User: What chemical problem does a binder face on this HTH marR-type domain-containing protein from Actinomycetes?

Reply: The site is mostly helical and mixes nonpolar side chains with arginines. A binder has to cover the greasy surface closely without stranding charged groups away from water or a partner. All structures and binding effects discussed here are computed, not measured.

User: These are the starting sequences.

Target: MPQSENAGKASRKPTPDELEVAGLVPLLEPFYRGSVVRDLMPEPLRGVMEAHGLTPRHGAVLPQLLAGQPLAVSEIARRLQVSLSTASELVGALSRAGIVDRVEDQANRRRVLVSLAEEYRLPLEAFIVRRIEPLLRALEGLSPDERAGFLTGLTAWVREVQK

Minibinder: MPTPEEKEEQREFAEFMKRVALQAMDDAIEEYRKGEISESQYIFIMAYWKAVLLKALFYLLFLQ

Folding the sequences together gives this model.
């Protein structure tokens, strides 16, 4: 594999302003410190999931149900990008733990619809708001032009990481 | 202290949540365009999934 010294032109040296921004990123680490797994669920729900041996992938089902409308298992599979059999297994385990309810679709009796059990809806919604609250407070201090710039920059950054 | 296996599982879950968040954002855009969710629902759902995406990205870049 040739080559690396010609790569002296492959990347540019960051400017002082760019280094300042990059230096802020590690400072966000305490907000996101810890396992991705443990930071996704509020305490009451996490306790139930742990008691039933449920995994973080089971937890990924729950935000799909936040809009309040029931979803077919096939739609959950599509949203999670997993097989129908995997989604069915996740939903079944969540139902046995009492975290979701399964009901027959009146319009299509071969189809099962899934909804979040009522007792977990408000705790999950509150937890979600709390997780974004520092960002919301930061945005409150910005002008509309500054918010637009922040969104543009963050969006560009996300797209670069997606490559 | 996480084992190498536990670190790999966490990395795989972060990649999974990144993909799920991107899909959820695309779905919310389409649902809002179709009038299937309200503006307030759309804003809330988008804020949530952007935060999930950011968390996954920070893990993949800094915490592995």
């Amino acid at each position: 594999m040739p080559q690396s010294e010609n790569a002296g032109k492959a990347s540019r040296k960051p400017t002082p302003d760019e280094l300042e921004v990059a230096g802020l990123v590690p400072l966000l680490e305490p907000f996101y410190r810890g396992s991705v797994v443990r930071d996704l669920m509020p305490e009451p729900l996490r306790g139930v999931m742990e008691a039933h041996g449920l995994t973080p992938r089971h937890g990924a089902v729950l935000p799909q149900l936040l809009a309040g409308q029931p979803l077919a298992v096939s739609e959950i599979a599509r949203r999670l990008q997993v097989s129908l059999s995997t989604a069915s297994e996740l939903v079944g385990a969540l139902s046995r733990a009492g975290i979701v309810d399964r009901v027959e679709d009146q319009a299509n009796r071969r189809r099962v619809l899934v909804s979040l059990a009522e007792e977990y809806r408000l705790p999950l919604e509150a937890f979600i708001v709390r997780r974004i609250e520092p960002l919301l407070r930061a945005l409150e201090g910005l002008s509309p032009d500054e918010r637009a710039g922040f969104l543009t920059g963050l969006t560009a950054w996300v797209r670069e990481v997606q490559k | 202290m996480p084992t190498p296996e536990e670190k790999e599982e966490q990395r795989e879950f972060a990649e999974f949540m990144k993909r799920v968040a991107l899909q959820a954002m695309d779905d919310a855009i389409e649902e809002y365009r179709k009038g299937e969710i309200s503006e307030s629902q759309y804003i809330f759902i988008m804020a949530y999934w952007k935060a999930v995406l950011l968390k996954a990205l920070f893990y993949l870049l800094f915490l592995q």

How do they meet?

Reply: The binder uses two helices. On the first, Phe13 and Phe16 lie against the target's Arg57, while Asp27 and Glu31 form salt bridges with its Arg78 and Arg79. The second presents a largely aromatic and aliphatic face. This design is the initial baseline, and each candidate is built on, and compared with, the best design so far.

User: What happens with the binder's Gln23 to Phe and Leu57 to Phe?

Reply: The candidate badly underperforms in silico. In the baseline, Gln23 on the first helix grazes the target's Arg78, Arg79 and Gln81, and Leu57 on the second rests against its Val158 and Val161. With both rings present, no reliable pose emerges. Crowding is plausible, but either substitution could be responsible.

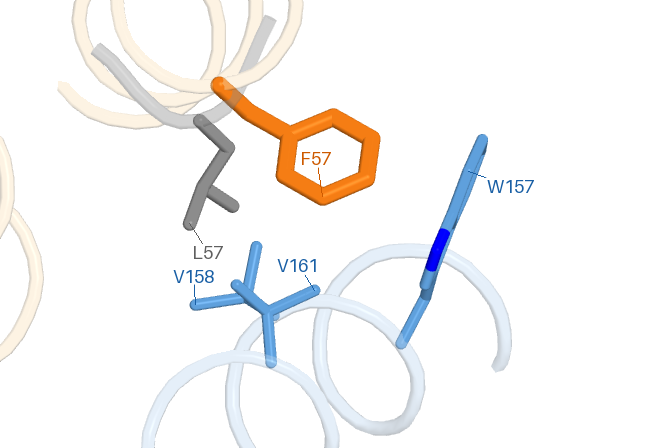
Leu57 to Phe near the target's Trp157, Val158 and Val161, with the old side chain gray, the new one orange and target residues blue. Here and below, any dashes link polar atoms that lie close in one sampled model; the text follows the consensus of the predictions, so the two can differ.

User: And Tyr48 to Trp with Leu63 to Tyr, both on the second helix?

Reply: Computed binding goes down. Tyr48 normally sits against the target's Pro63 and Ile128, while the binder's Leu63 only brushes the target's Tyr32 and Arg33. The candidate's placement is uncertain, so the idea that tryptophan is too bulky remains a guess.

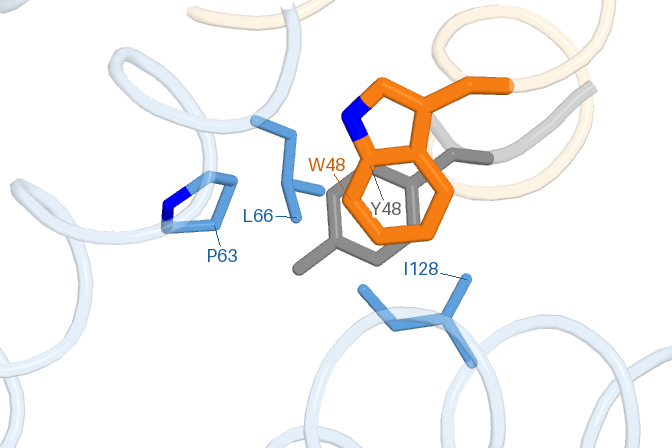
Tyr48 to Trp beside the target's Pro63, Leu66 and Ile128.

User: What about Leu57 to Val with Leu63 to Ile?

Reply: The modelled interface holds about level, and the baseline stays. The shorter Val57 loses touch with the target's Val158 and Val161, and Ile63 finds no lasting contact. Leucine's packing at position 57 therefore seems dispensable here.

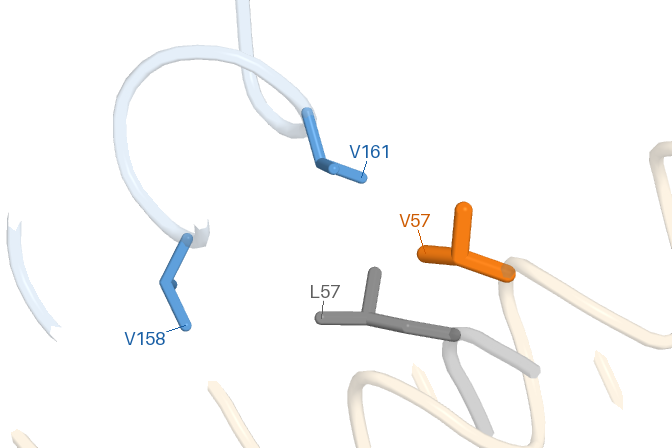
Leu57 to Val beside the target's Val158 and Val161.

User: How does Ala47 to Glu with Phe62 to Leu fare?

Reply: Computed binding drops steeply, leaving no trustworthy pose. Both sit on the second helix, where Ala47 just reaches the target's Ile132 and Phe62 covers its Val25. A carboxylate beside isoleucine may pay heavily for shedding water, and leucine offers less surface than phenylalanine, but the two effects cannot be separated.

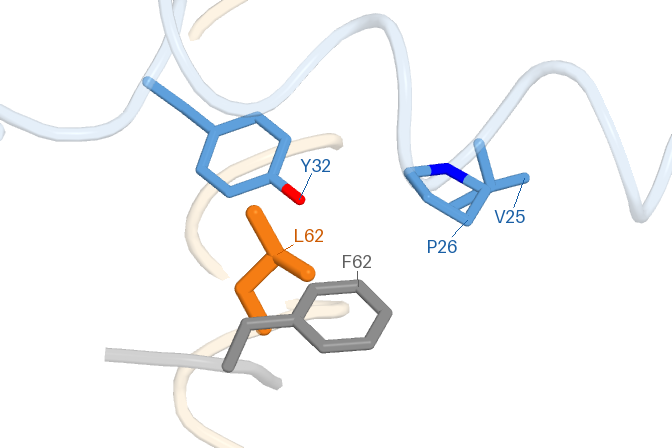
Phe62 to Leu near the target's Val25, Pro26 and Tyr32.

User: What do Ala47 to Pro and Lys50 to Leu do?

Reply: This candidate outperforms in silico and becomes the baseline. Pro47 nestles against the target's Ile132 and Leu135, where alanine made only slight contact. Lys50 skimmed the target's Leu151, and Leu50 now skims its Leu154. The pose also shifts: the binder's Met17 moves from the target's Ala60 to Val36 and Leu40, and the binder's Leu22 reaches the target's Val161. Removing a charge from nonpolar surroundings may help, though neither substitution is isolated.

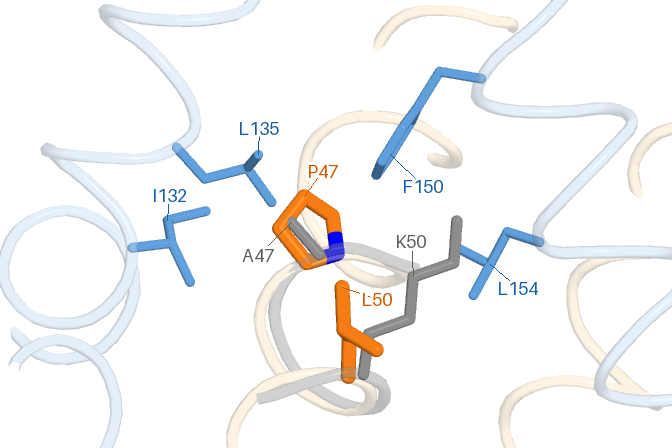
Ala47 to Pro and Lys50 to Leu among the target's Ile132, Leu135, Phe150 and Leu154.

User: What follows from Met17 to Arg with Tyr48 to Phe?

Reply: The modelled interface deteriorates sharply. Met17, on the first helix, had been lying on the target's Val36 and Leu40, an unpromising spot for a charge. Phe48 keeps the ring that met the target's Pro63 and Ile128 but lacks the hydroxyl. With no dependable pose, the cause stays open.

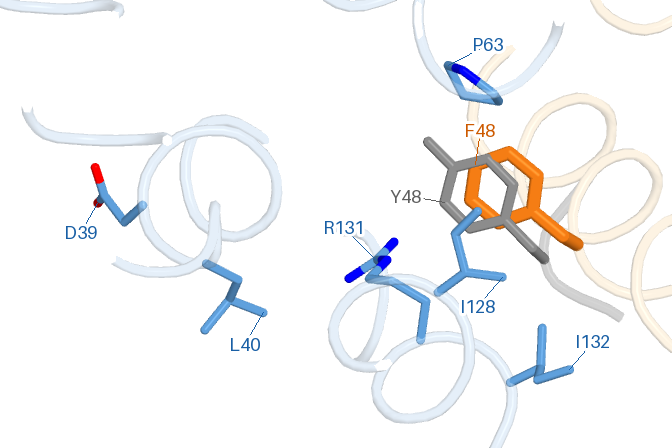
Tyr48 to Phe near the target's Asp39, Leu40, Pro63, Ile128, Arg131 and Ile132.

User: And Asp26 to Ala with Pro47 to Ala?

Reply: Computed binding falls a long way, and the candidate cannot be placed with confidence. Asp26, on the first helix, had rested against the target's Gln162, and Pro47 against its Ile132 and Leu135. Both side chains shrink, but those contacts alone do not explain so large a fall.

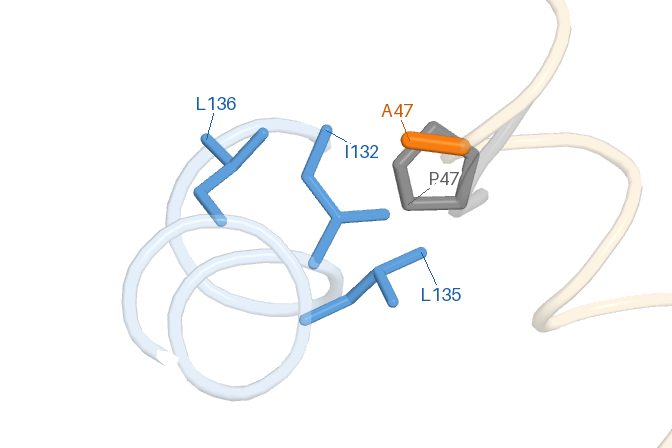
Pro47 to Ala beside the target's Ile132, Leu135 and Leu136.

User: How about Tyr48 to Asn with Trp49 to Met?

Reply: It underperforms in silico by a wide margin. The baseline's neighboring rings both press on the target's Pro63, with Tyr48 also reaching its Ile128. Aromatic faces suit proline well, and a small amide and a flexible methionine probably cannot replace that cover. No convincing pose is available to check this.

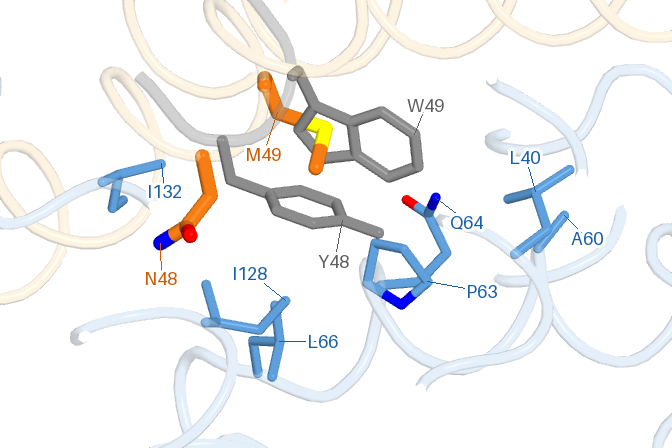
Tyr48 to Asn and Trp49 to Met around the target's Leu40, Ala60, Pro63, Gln64, Leu66, Ile128 and Ile132.

User: What comes of Tyr42 to Phe with Phe44 to Tyr, early in the second helix?

Reply: The modelled interface deteriorates. Position 42 loses its hold on the target's Leu151. Phe44 had spanned the target's Glu125, Ile128 and Val129, whereas Tyr44 keeps only Val129. The binder's Leu22, Gln23 and Asp26 lose contacts too, although Phe16 and Trp49 gain some. Moving a hydroxyl from one ring to the other may change how the helix seats.

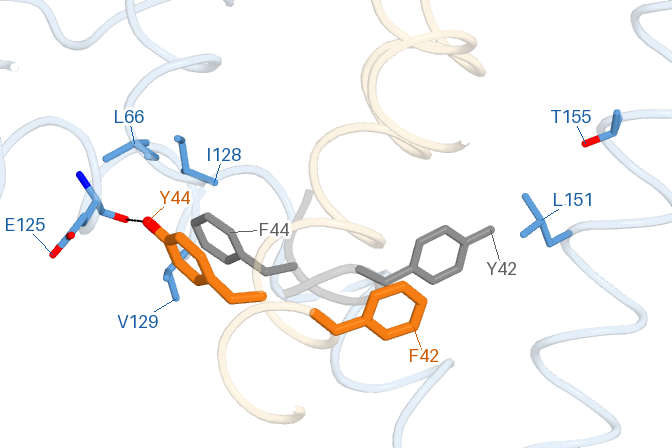
Phe44 to Tyr and Tyr42 to Phe near the target's Leu66, Glu125, Ile128, Val129, Leu151 and Thr155.

User: What about Met17 to Leu with Trp49 to Tyr?

Reply: Computed binding is essentially unchanged, so neither is kept. Leu17 covers the target's Val36 and Leu40 just as methionine did. Tyr49 trades tryptophan's packing on the target's Pro63 for a hydrogen bond to its Gln64, apparently an even exchange.

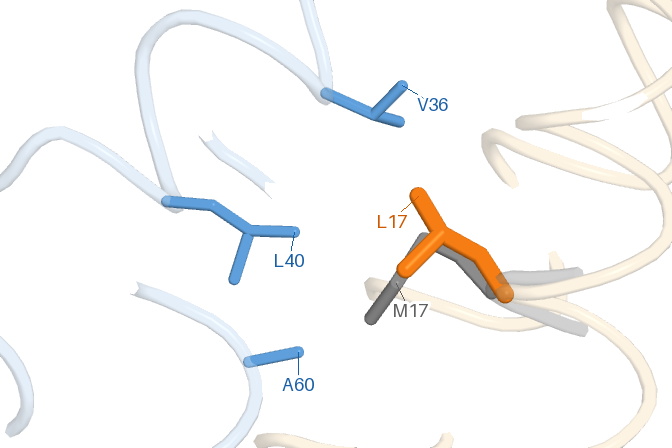
Met17 to Leu beside the target's Val36, Leu40 and Ala60.

User: And Ala51 to Val with Lys55 to Glu, both on the second helix?

Reply: The modelled interface improves, and both enter the baseline. Ala51 lay on the target's Phe31, while the larger Val51 meets its Ile132 and Leu135. Lys55 touched the target's Tyr32 and Val36 and paired with its Asp39, but sat near the like charge of its Arg131. Glu55 forms a salt bridge with that arginine and lies against Phe31. The binder's Met17 also returns to the target's Ala60. Turning repulsion into attraction and adding nonpolar bulk could both contribute.

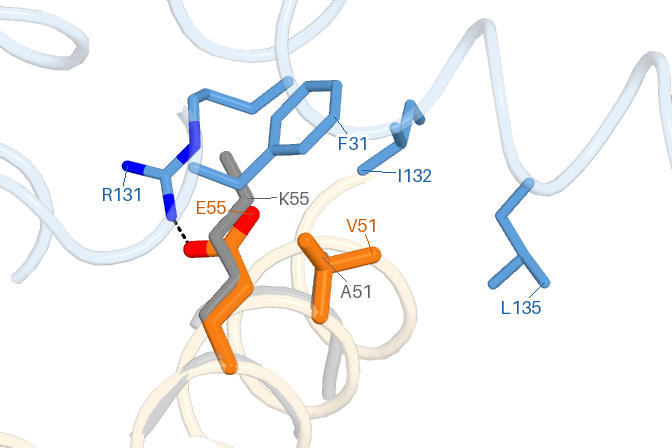
Lys55 to Glu and Ala51 to Val near the target's Phe31, Arg131, Ile132 and Leu135.

User: How does Phe44 to Ile with Glu55 to Tyr compare?

Reply: Computed binding goes down. Ile44 only grazes the target's Ile128, Val129 and Ile132, where phenylalanine was well seated against Glu125, Ile128 and Val129. Tyr55 settles on the target's Tyr32 and Val36 but gives up the Arg131 salt bridge. The new packing seems insufficient to repay those losses.

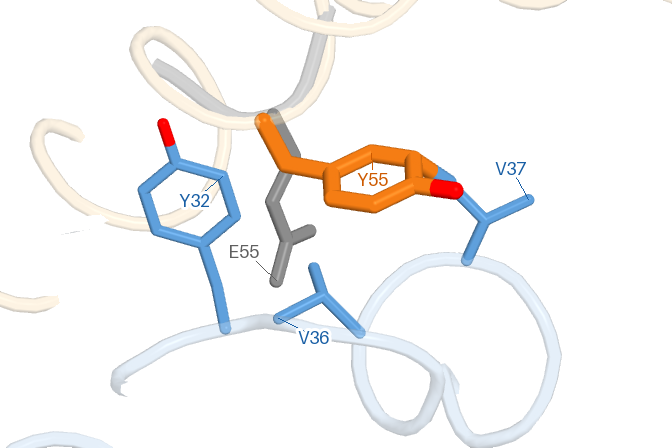
Glu55 to Tyr beside the target's Tyr32, Val36 and Val37.

User: What happens with Ala24 to Gly and Leu54 to Pro?

Reply: The candidate heavily underperforms in silico and has no settled pose. Ala24, on the first helix, lightly touched the target's Gln64, and Leu54, on the second, leaned on its Trp157. Glycine loosens helices and proline interrupts their backbone hydrogen bonds, so the fold may suffer. The baseline accommodates Pro47, however, so any such penalty would depend on position.

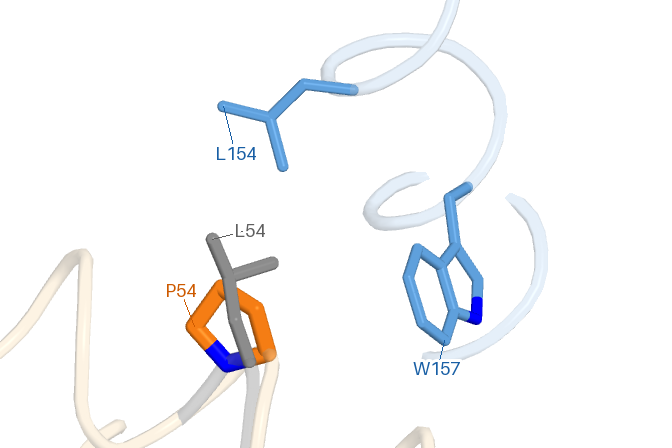
Leu54 to Pro near the target's Leu154 and Trp157.

User: And Met1 to Ser with Pro47 to Ala?

Reply: Computed binding goes up, making this the baseline. Neither residue at position 1, in the terminal loop, holds on to the target. Pro47 touched the target's Ile132, while Ala47 sits on its Leu135. Nearby, the binder's Tyr42, Ile43 and Phe44 gain contact with the target's Leu151, Arg147 and Ile132 respectively, though the binder's Glu31 loses its salt bridge.

Position 47 is the likelier cause, perhaps because alanine relaxes the helix. The same substitution was in a much poorer candidate earlier, but alongside Ala26 and before Val51 and Glu55 arrived, so context appears to matter.

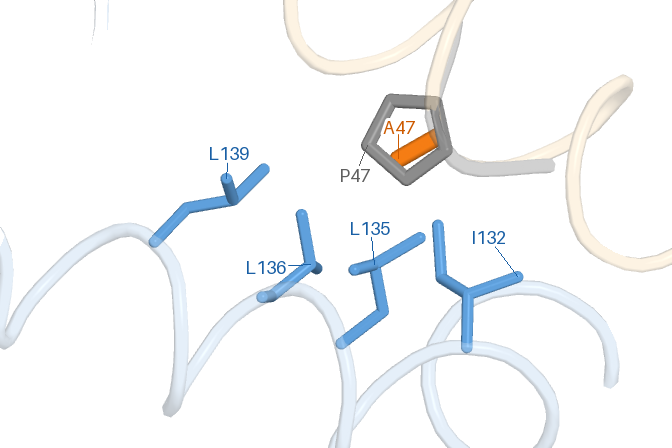
Pro47 to Ala among the target's Ile132, Leu135, Leu136 and Leu139.

User: What do Phe16 to Tyr and Val20 to Phe do on the first helix?

Reply: The modelled interface deteriorates severely, with no credible pose. Phe16 had fitted against the target's Arg57, Ala60 and Leu80, and Val20 shared that leucine. Enlarging both may overfill the space.

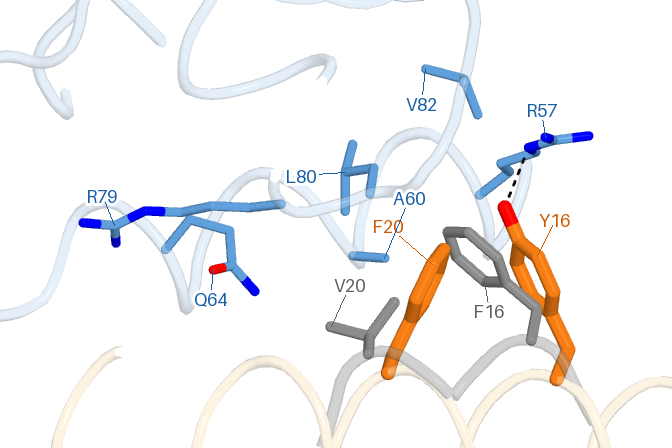
Phe16 to Tyr and Val20 to Phe near the target's Arg57, Ala60, Gln64, Arg79, Leu80 and Val82.

User: How about Gln41 to Arg with Trp49 to Tyr?

Reply: It roughly ties the baseline in silico and is not adopted. Gln41, early in the second helix, has no stable contact by now, while Arg41 reaches the target's Ala67. Tyr49 replaces packing on the target's Pro63 and Gln64 with a hydrogen bond to Gln64. The binder's Asp26 loses its salt bridge to the target's Arg159, and Phe44 and Leu50 lose some packing, so gains and losses may cancel.

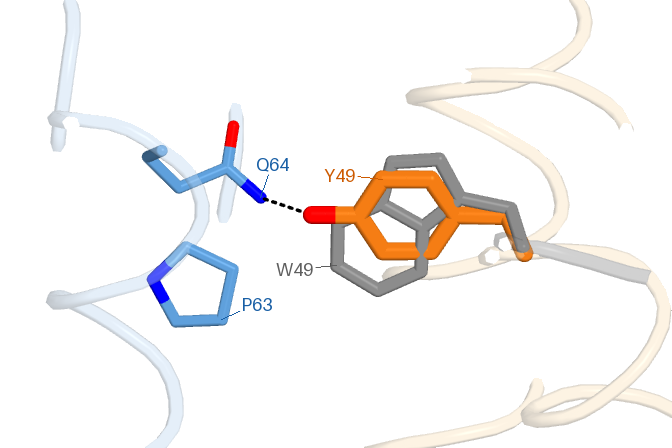
Trp49 to Tyr beside the target's Pro63 and Gln64.

User: And Asp26 to Ala with Trp49 to Tyr?

Reply: Computed binding stays about the same, and so does the baseline. Ala26 forfeits the salt bridge to the target's Arg159 and the packing on its Gln162, merely brushing Val158 and Gln162. Tyr49 again hydrogen-bonds to the target's Gln64. Asp26 thus seems optional in this background, which cautions against blaming its loss alone for the earlier steep fall.

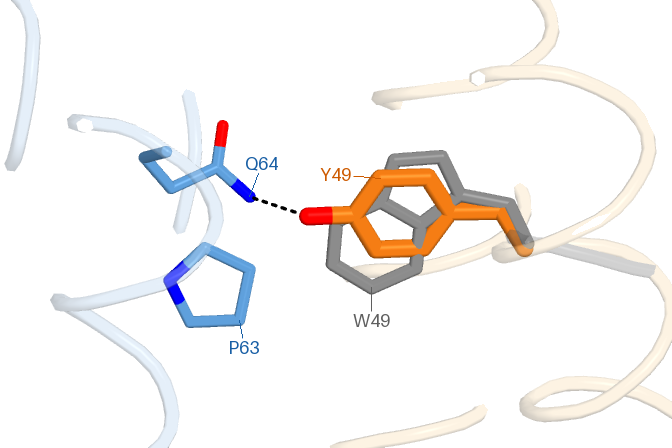
Trp49 to Tyr next to the target's Pro63 and Gln64.

User: Which design is best overall?

Reply: The one carrying Met1 to Ser, Lys50 to Leu, Ala51 to Val and Lys55 to Glu, with position 47 back at alanine. It far outperforms the start in silico, and its interface is confidently predicted.

Final sequence: SPTPEEKEEQREFAEFMKRVALQAMDDAIEEYRKGEISESQYIFIMAYWLVVLLEALFYLLFLQ

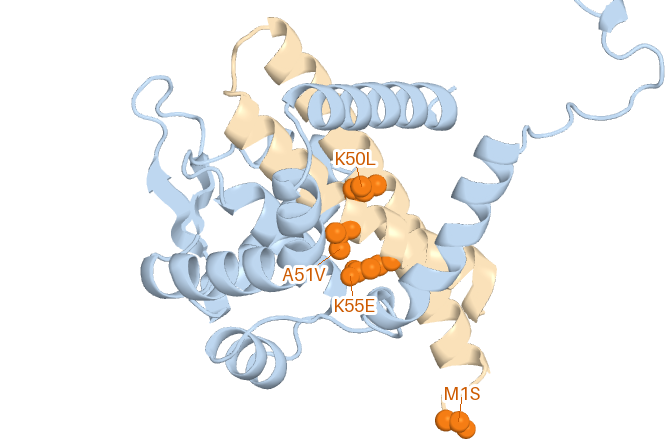
The whole final complex, with the target pale blue, the binder pale orange and side chains that differ from the start as orange spheres.

User: So what does this target want from a binder?

Reply: The predictions favor a broad nonpolar face on the second helix, with the caveat that every substitution came paired with another. The binder's Phe44, Ala47, Leu50 and Val51 cover the target's patch around Ile128, Ile132, Leu135 and Leu154. Tyr48 lies on the target's Pro63, and every candidate replacing it fares worse. Position 49 accepts tryptophan or tyrosine. An acid at position 55 complements the target's Arg131, while the binder's Phe58 and Phe62 cover the target's Val25.

On the first helix, the models favor keeping Phe16 and a compact Val20 against the target's Leu80, with methionine or leucine at position 17. Positions 26, 41, 57 and 63 look more forgiving, at least of particular substitutions in particular backgrounds. The likely things to avoid are charges facing nonpolar patches, extra bulk in snug spaces, stripping the rings from the target's Pro63, and glycine at position 24 together with proline at position 54.